Scientist: What kind of surface does this nanobody cover on its target, a protein from Pseudomonadota containing the allosteric (dimerisation) domain of 2-isopropylmalate synthase LeuA?

Colleague: A mostly helical one, with adjoining loops, where hydrophobic side chains lie alongside polar and charged ones. All the structures and effects we discuss are computed, and none is measured in an experiment.

Scientist: The target sequence is: MNSIFASPVIEVIQALSLDQLWHEAESLGRIEVDHRIGGAAAYRVQIRFSRRSGTTVWAQGEDTNIAFAMAKAINEAREMGAGESK

The starting nanobody is: QVQLQESGGGLVQAGGSLRLSCAASGNTPLPLLMGWYRQAPGKEREFVAAINVNGVTGYADSVKGRFTISRDNAKNTVYLQMNSLKPEDTAVYYCASLLTGYWGQGTQVTVSS

Predicted complex (target, then binder):
């Protein structure tokens, strides 16, 4: 990679603690984390929750950085309705 | 699916100010990581500012000191206060959910000399 400039976006993401992200994810559903070894090592975070209909759904996020993967899964889960008041 | 709606764009003279707003539609809370990007005609979309749920911010060098990003969790709204506007700030400004790739429709900001 020829770019070595620090991204202000990376700084904003890295200021979130994993403890804070984990607590947020737990409020939405059951957390599963998978770390793929070899190749492009990546974290896959899944948040499982039940919709009001009773259907179990999974939100997920993947990234080489665990905090980024967690944030992606949280955002996806919320878009899918996790944590909404019923 | 989250939908982001920008507002507050318009025509302003150089040196002026505008405040952009970005709200999540429906009952969807704001994503944890929000940002503003802009795209001028014939140019690539570029980063402007970002904010996380804790209020930590980051800015592109070209706007640092002139623009301020903020979030109001009670209103599920992100703002971009733009001061000391220059003609080169003319662009469509997009609110975005960082990392997930969701974008608003964009709001035009035009700064006349």

Numbering runs sequentially along each chain, without an antibody scheme. Each variant is compared with the baseline, meaning the best design so far. What does N54R, in the binder's CDR2, do?

Colleague: It is predicted to diminish binding. A small neutral amide becomes a long, positively charged side chain, but neither the starting design nor this variant can be placed reliably on the target, so contacts cannot explain the loss.

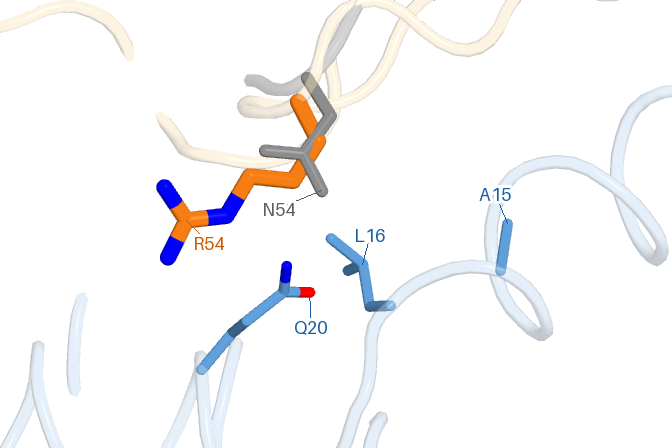
N54R is shown near target A15, L16 and Q20, with the old side chain gray, the new one orange and target residues blue. Dashes in these pictures mark polar contacts in a single prediction; a bond that most other predictions lack is treated as absent in the text.

Scientist: What about Y102H, in CDR3?

Colleague: The modelled interaction is essentially unchanged. Histidine offers a smaller ring than tyrosine and can still form hydrogen bonds, but the binder's placement is uncertain with either. The starting design remains the baseline.

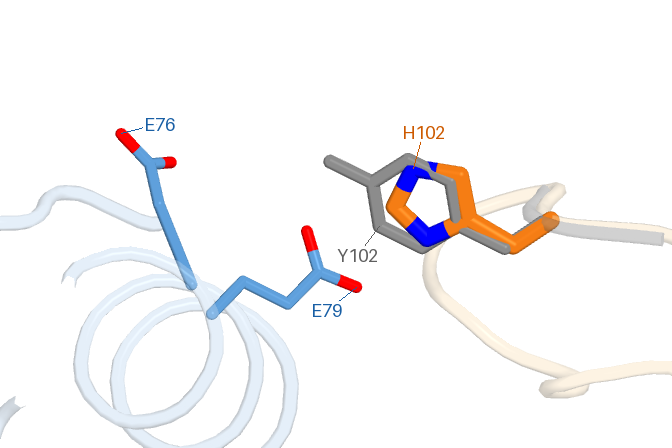
Y102H is shown with target E76 and E79.

Scientist: And Y102F, at the same position?

Colleague: Predicted binding stays about level. Phenylalanine keeps the ring, drops the hydroxyl and makes no consistent contact with the target. Tyrosine stays.

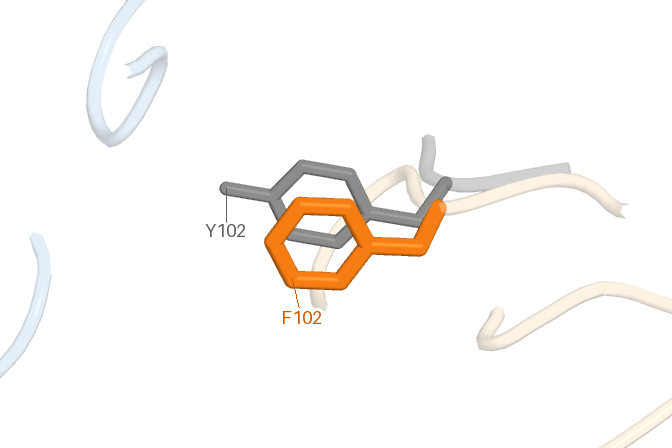
Y102F is shown with the old binder laid onto the new pose and no target residue close enough to draw.

Scientist: How does L33K, in CDR1, fare?

Colleague: It gives a predicted loss, so leucine stays. Lysine puts a charge in place of a hydrocarbon side chain, which could be costly if the position needs to be buried. That is only an inference, since neither design has a dependable binding geometry.

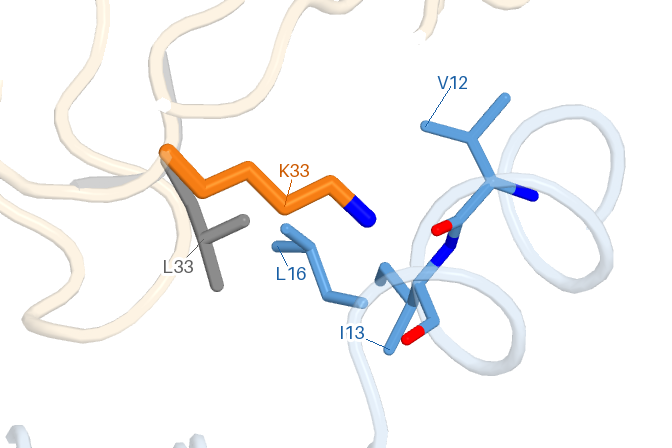
L33K is shown by target V12, I13 and L16, with the old binder laid onto the new pose.

Scientist: What happens with T100L, in CDR3?

Colleague: This mutation is predicted to boost binding greatly. The binder, previously hard to place, now adopts a well-defined pose. Its L100 rests against target E24 and R78, and its backbone forms a hydrogen bond with R78. Although both target residues are charged, their side chains have hydrocarbon stretches, which leucine plausibly covers better than the shorter, more polar threonine. This variant becomes the baseline.

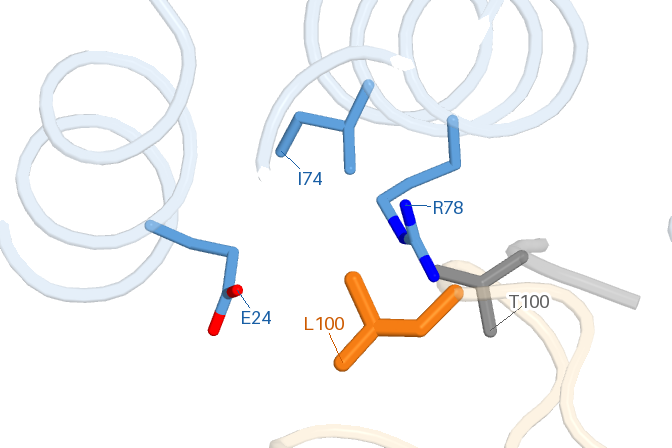
T100L is shown by target E24, I74 and R78, with the old binder laid onto the new pose.

Scientist: With that carried forward, what does L99Y do next door?

Colleague: The modelled interaction gets much weaker. In the baseline, binder L99 sits against target A71 and makes a backbone hydrogen bond to target N75. With tyrosine, the binder no longer has a reliable placement. The space beside that helical alanine may suit leucine but not a long, rigid ring with a polar tip. L99 is retained.

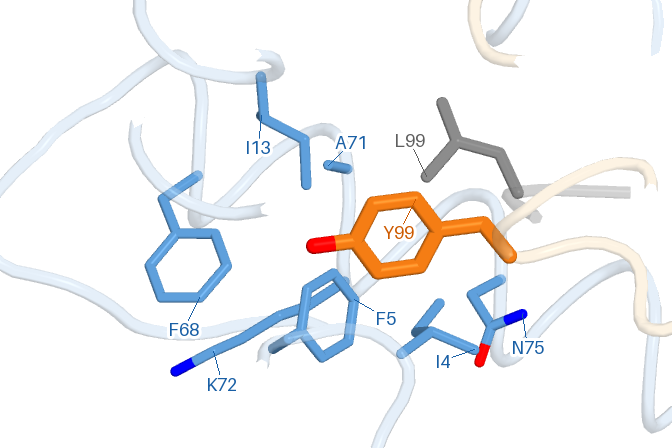
The L99Y variant is laid onto the earlier pose, among target I4, F5, I13, F68, A71, K72 and N75.

Scientist: And T28S, in CDR1?

Colleague: There is no appreciable change in predicted binding. Neither threonine nor serine touches the target consistently, so the methyl group that distinguishes them probably matters little to the interface. The baseline keeps threonine.

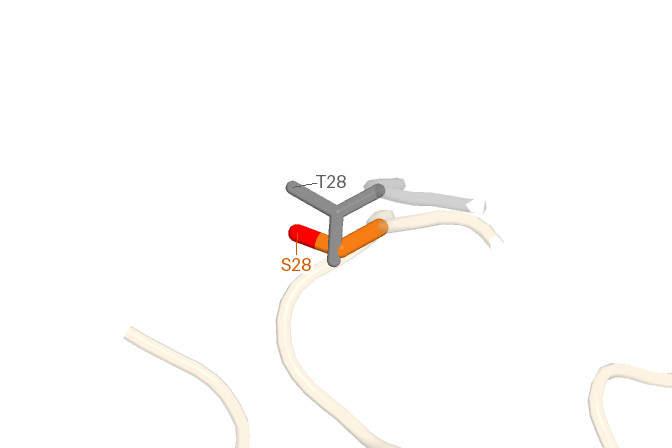
T28S is shown with no target residue near enough to draw.

Scientist: What comes of V56L, in CDR2?

Colleague: A large predicted loss, and valine stays. Binder V56 nestles against target A15, whereas leucine only grazes target E11, V12 and A15. Elsewhere, binder N54 loses its hydrogen bond to the target's A15 backbone, and binder L99 loses its backbone bond to target N75. A new hydrogen bond from binder Q1 to target S85 does not compensate. The longer side chain seems to shift the binder on the surface.

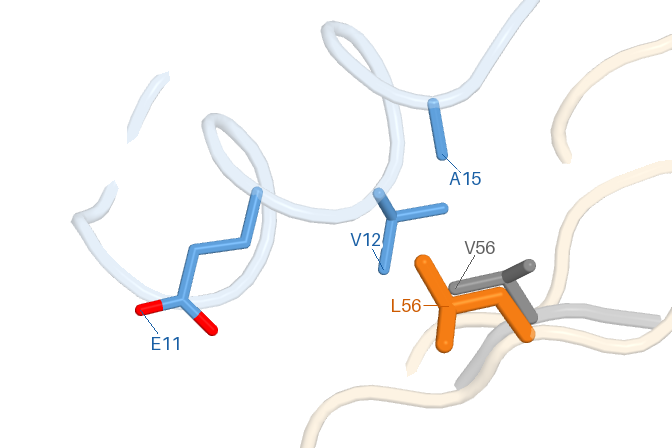
V56L is shown with target E11, V12 and A15.

Scientist: How does L100Y, in CDR3, compare with the baseline?

Colleague: It is predicted to diminish binding sharply. Tyrosine still lies against target E24 and R78, and even adds a hydrogen bond to E24. However, the position's backbone bond to R78 disappears, as do the bonds from binder Y102 to R78 and from the binder's L99 backbone to target N75. Accommodating the ring probably displaces CDR3, costing more than the new bond returns. Leucine is kept.

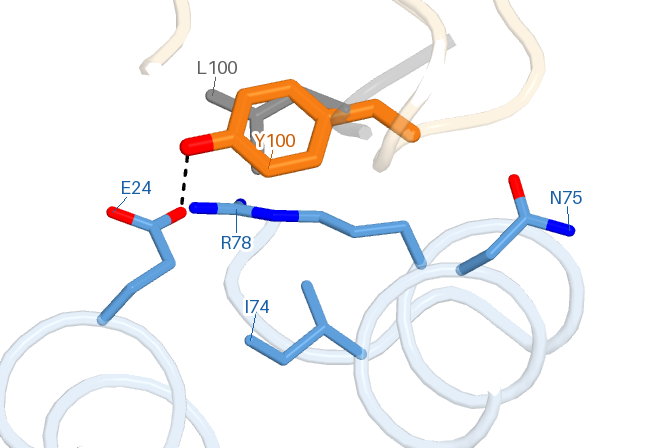
L100Y is shown with target E24, I74, N75 and R78.

Scientist: Back in CDR2, what does N54L do?

Colleague: The modelled interaction becomes far weaker. In the baseline, binder N54 forms hydrogen bonds with target Q20 and the backbone of target A15, where a helix gives way to a loop. Leucine is similar in size, but its side chain cannot make those bonds, and the variant has no trustworthy pose. Since arginine also gives a predicted loss in the starting design, a compact amide appears to suit this spot. N54 stays.

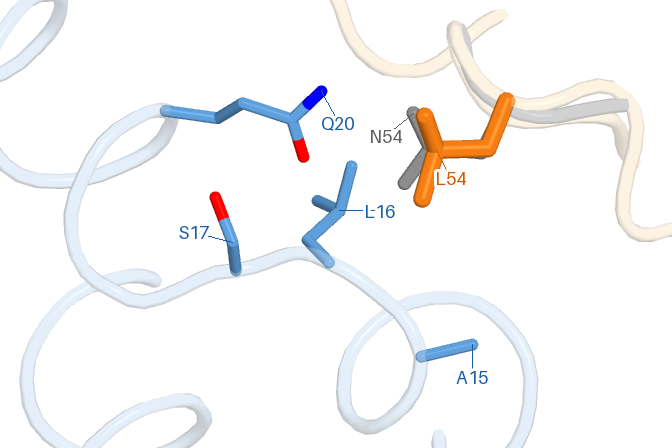
The N54L variant is laid onto the earlier pose, beside target A15, L16, S17 and Q20.

Scientist: And the neighboring mutation V53T?

Colleague: Predicted binding holds roughly steady. Valine and threonine have nearly the same shape, and both merely brush target L16 and Q20. With so little contact, exchanging a methyl for a hydroxyl apparently makes little difference. The baseline is unchanged.

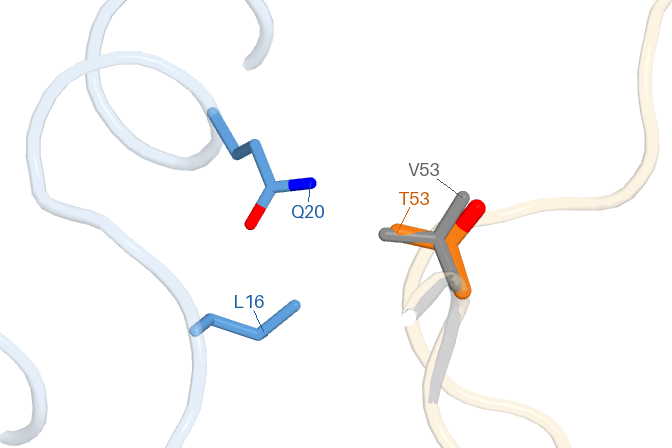
V53T is shown with target L16 and Q20.

Scientist: What about L98I, in CDR3?

Colleague: That is a predicted gain. Both side chains lie against target I4 and V9, and both residues make a backbone hydrogen bond to target N75, so the contacts alone do not explain it. Isoleucine branches closer to the backbone and might fit this hydrophobic patch more snugly or steady the loop. The baseline now carries L98I/T100L.

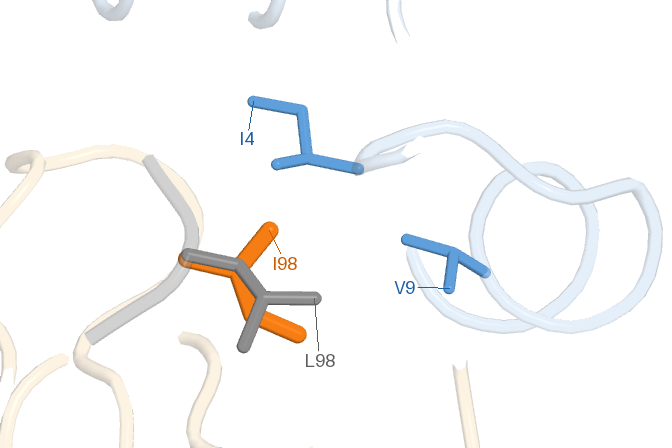
L98I is shown with target I4 and V9.

Scientist: On that baseline, what is the effect of L100A?

Colleague: It is predicted to diminish binding substantially. Alanine still touches target R78, but loses the backbone bond to it and the contact with target E24. Binder L32 also parts from target L21, binder N54 loses its bond to the target's A15 backbone, and binder I98 loses its backbone bond to target N75. A methyl group seems too small to keep the binder seated, so L100 remains.

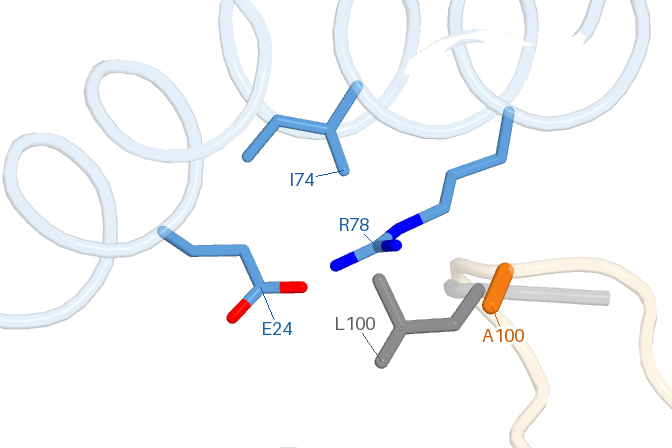
L100A is shown with target E24, I74 and R78.

Scientist: How does L33Y, in CDR1, turn out?

Colleague: The predicted loss is large. Binder L33 sits against target V12 and I13, a hydrophobic stretch of helix, and with tyrosine the binder's placement becomes uncertain. Tyrosine and the earlier lysine are both longer and more polar than leucine, so this patch may need a compact, nonpolar partner. Leucine is retained.

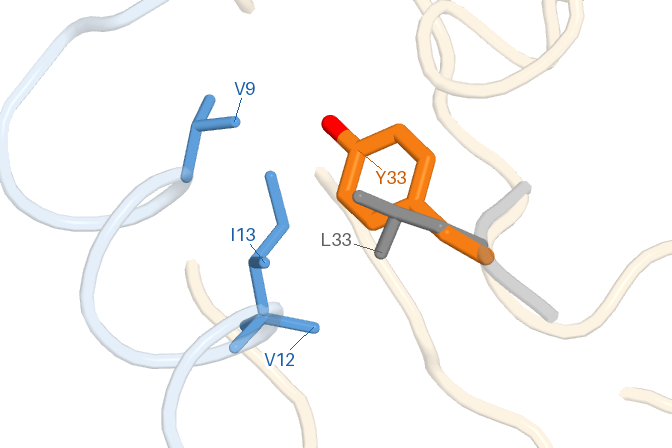
L33Y is shown with target V9, V12 and I13.

Scientist: What does L99S do in CDR3?

Colleague: It makes the modelled interaction much weaker. In this baseline, binder L99 contacts target F5 and A71 while its backbone bonds to target N75. Serine removes most of that hydrophobic bulk, and no dependable pose emerges. Taken with tyrosine, this suggests a space that needs filling by a nonpolar side chain of moderate size. The baseline keeps L99.

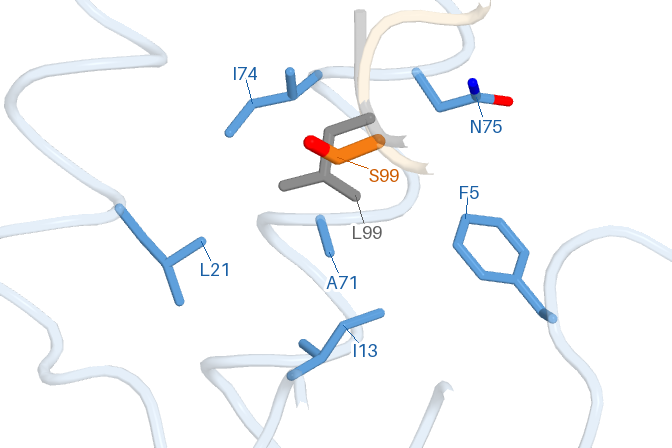
The L99S variant is laid onto the earlier pose, among target F5, I13, L21, A71, I74 and N75.

Scientist: And L32F, in CDR1?

Colleague: A steep predicted loss follows. Binder L32 fits against target L16, Q20, L21 and E24. Phenylalanine keeps Q20 and E24, adding target H23 and a backbone hydrogen bond to E24, but leaves both target leucines. Elsewhere, binder V56 gains contact with target V12, and binder L99 with target I74. Yet binder Y37 stops packing against target I4, and the backbones of binder I98 and L99 lose their bonds to target N75. The ring probably fits leucine's niche poorly and shifts the interface, so it is not adopted.

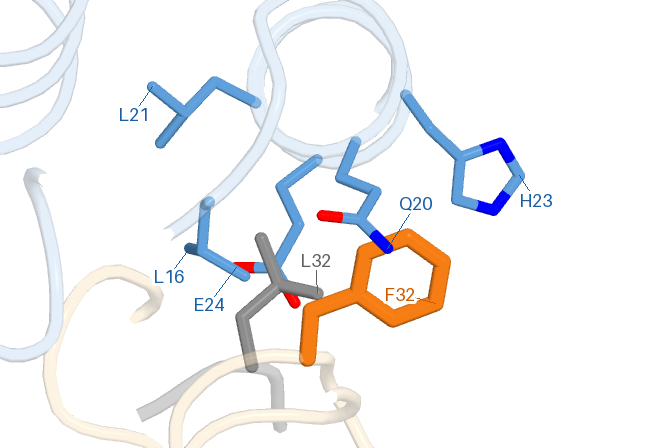
L32F is shown with target L16, Q20, L21, H23 and E24.

Scientist: What happens with L100F, in CDR3?

Colleague: The modelled interaction gets far weaker, and leucine stays. Phenylalanine lies against target I74 and R78, giving up the contact with target E24 and the backbone bond to R78. Binder I98 also loses its backbone bond to target N75. Hydrophobicity alone is apparently insufficient: threonine and alanine seem too short, and both aromatic rings too bulky or rigid.

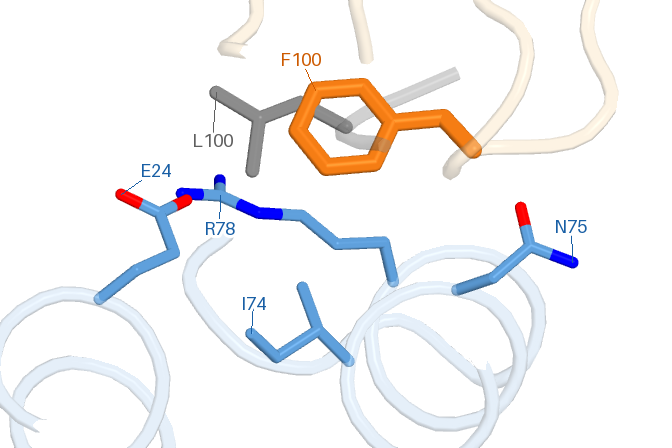
L100F is shown with target E24, I74, N75 and R78.

Scientist: Which design is best overall?

Colleague: The L98I/T100L variant, with a large predicted gain in binding over the start and a confidently modelled interface. Its sequence is: QVQLQESGGGLVQAGGSLRLSCAASGNTPLPLLMGWYRQAPGKEREFVAAINVNGVTGYADSVKGRFTISRDNAKNTVYLQMNSLKPEDTAVYYCASILLGYWGQGTQVTVSS

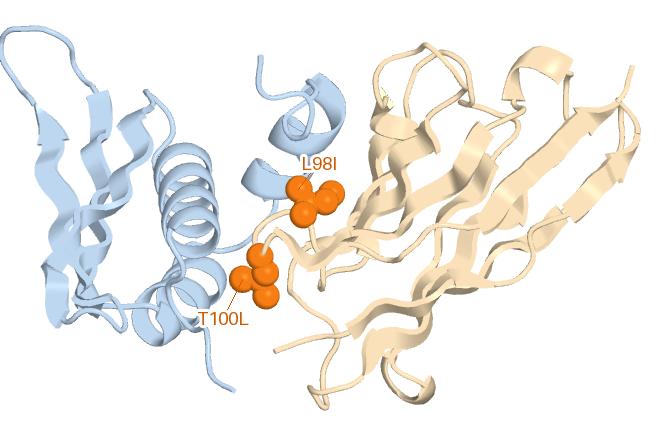
The whole final complex is shown with the target pale blue, the binder pale orange and the L98I/T100L side chains as orange spheres.

Scientist: So what does this target want from a binder?

Colleague: The predictions favor branched aliphatic side chains of closely matched size. In CDR3, that means isoleucine at 98 against target I4 and V9, leucine at 99 against target F5 and A71, and leucine at 100 against target E24 and R78. In CDR1, they favor leucine at 32, reaching target L16 and L21, and at 33, on target V12 and I13. In CDR2, valine at 56 suits target A15.

Hydrogen bonds appear to position that packing. Asparagine is favored at binder position 54, bonding to target Q20 and the A15 backbone, while the CDR3 backbone bonds to target N75 and R78. Binder N52 bonds to the target's V12 backbone, and the binder's framework residues Y37 and F47 together cover target I4, A6, P8 and V9, though no variant tests these three positions. Binder Y102 engages target R78, but its substitutions are tested only in the starting design.

Binder positions 28 and 53 tolerate conservative mutations. The predictions argue against the aromatic replacements tried at 32, 33, 99 and 100, small side chains at 99 and 100, lysine at 33, arginine or leucine at 54, and leucine at 56. They also disfavor gaining a local contact at the expense of the CDR3 backbone's hydrogen bonds to target N75.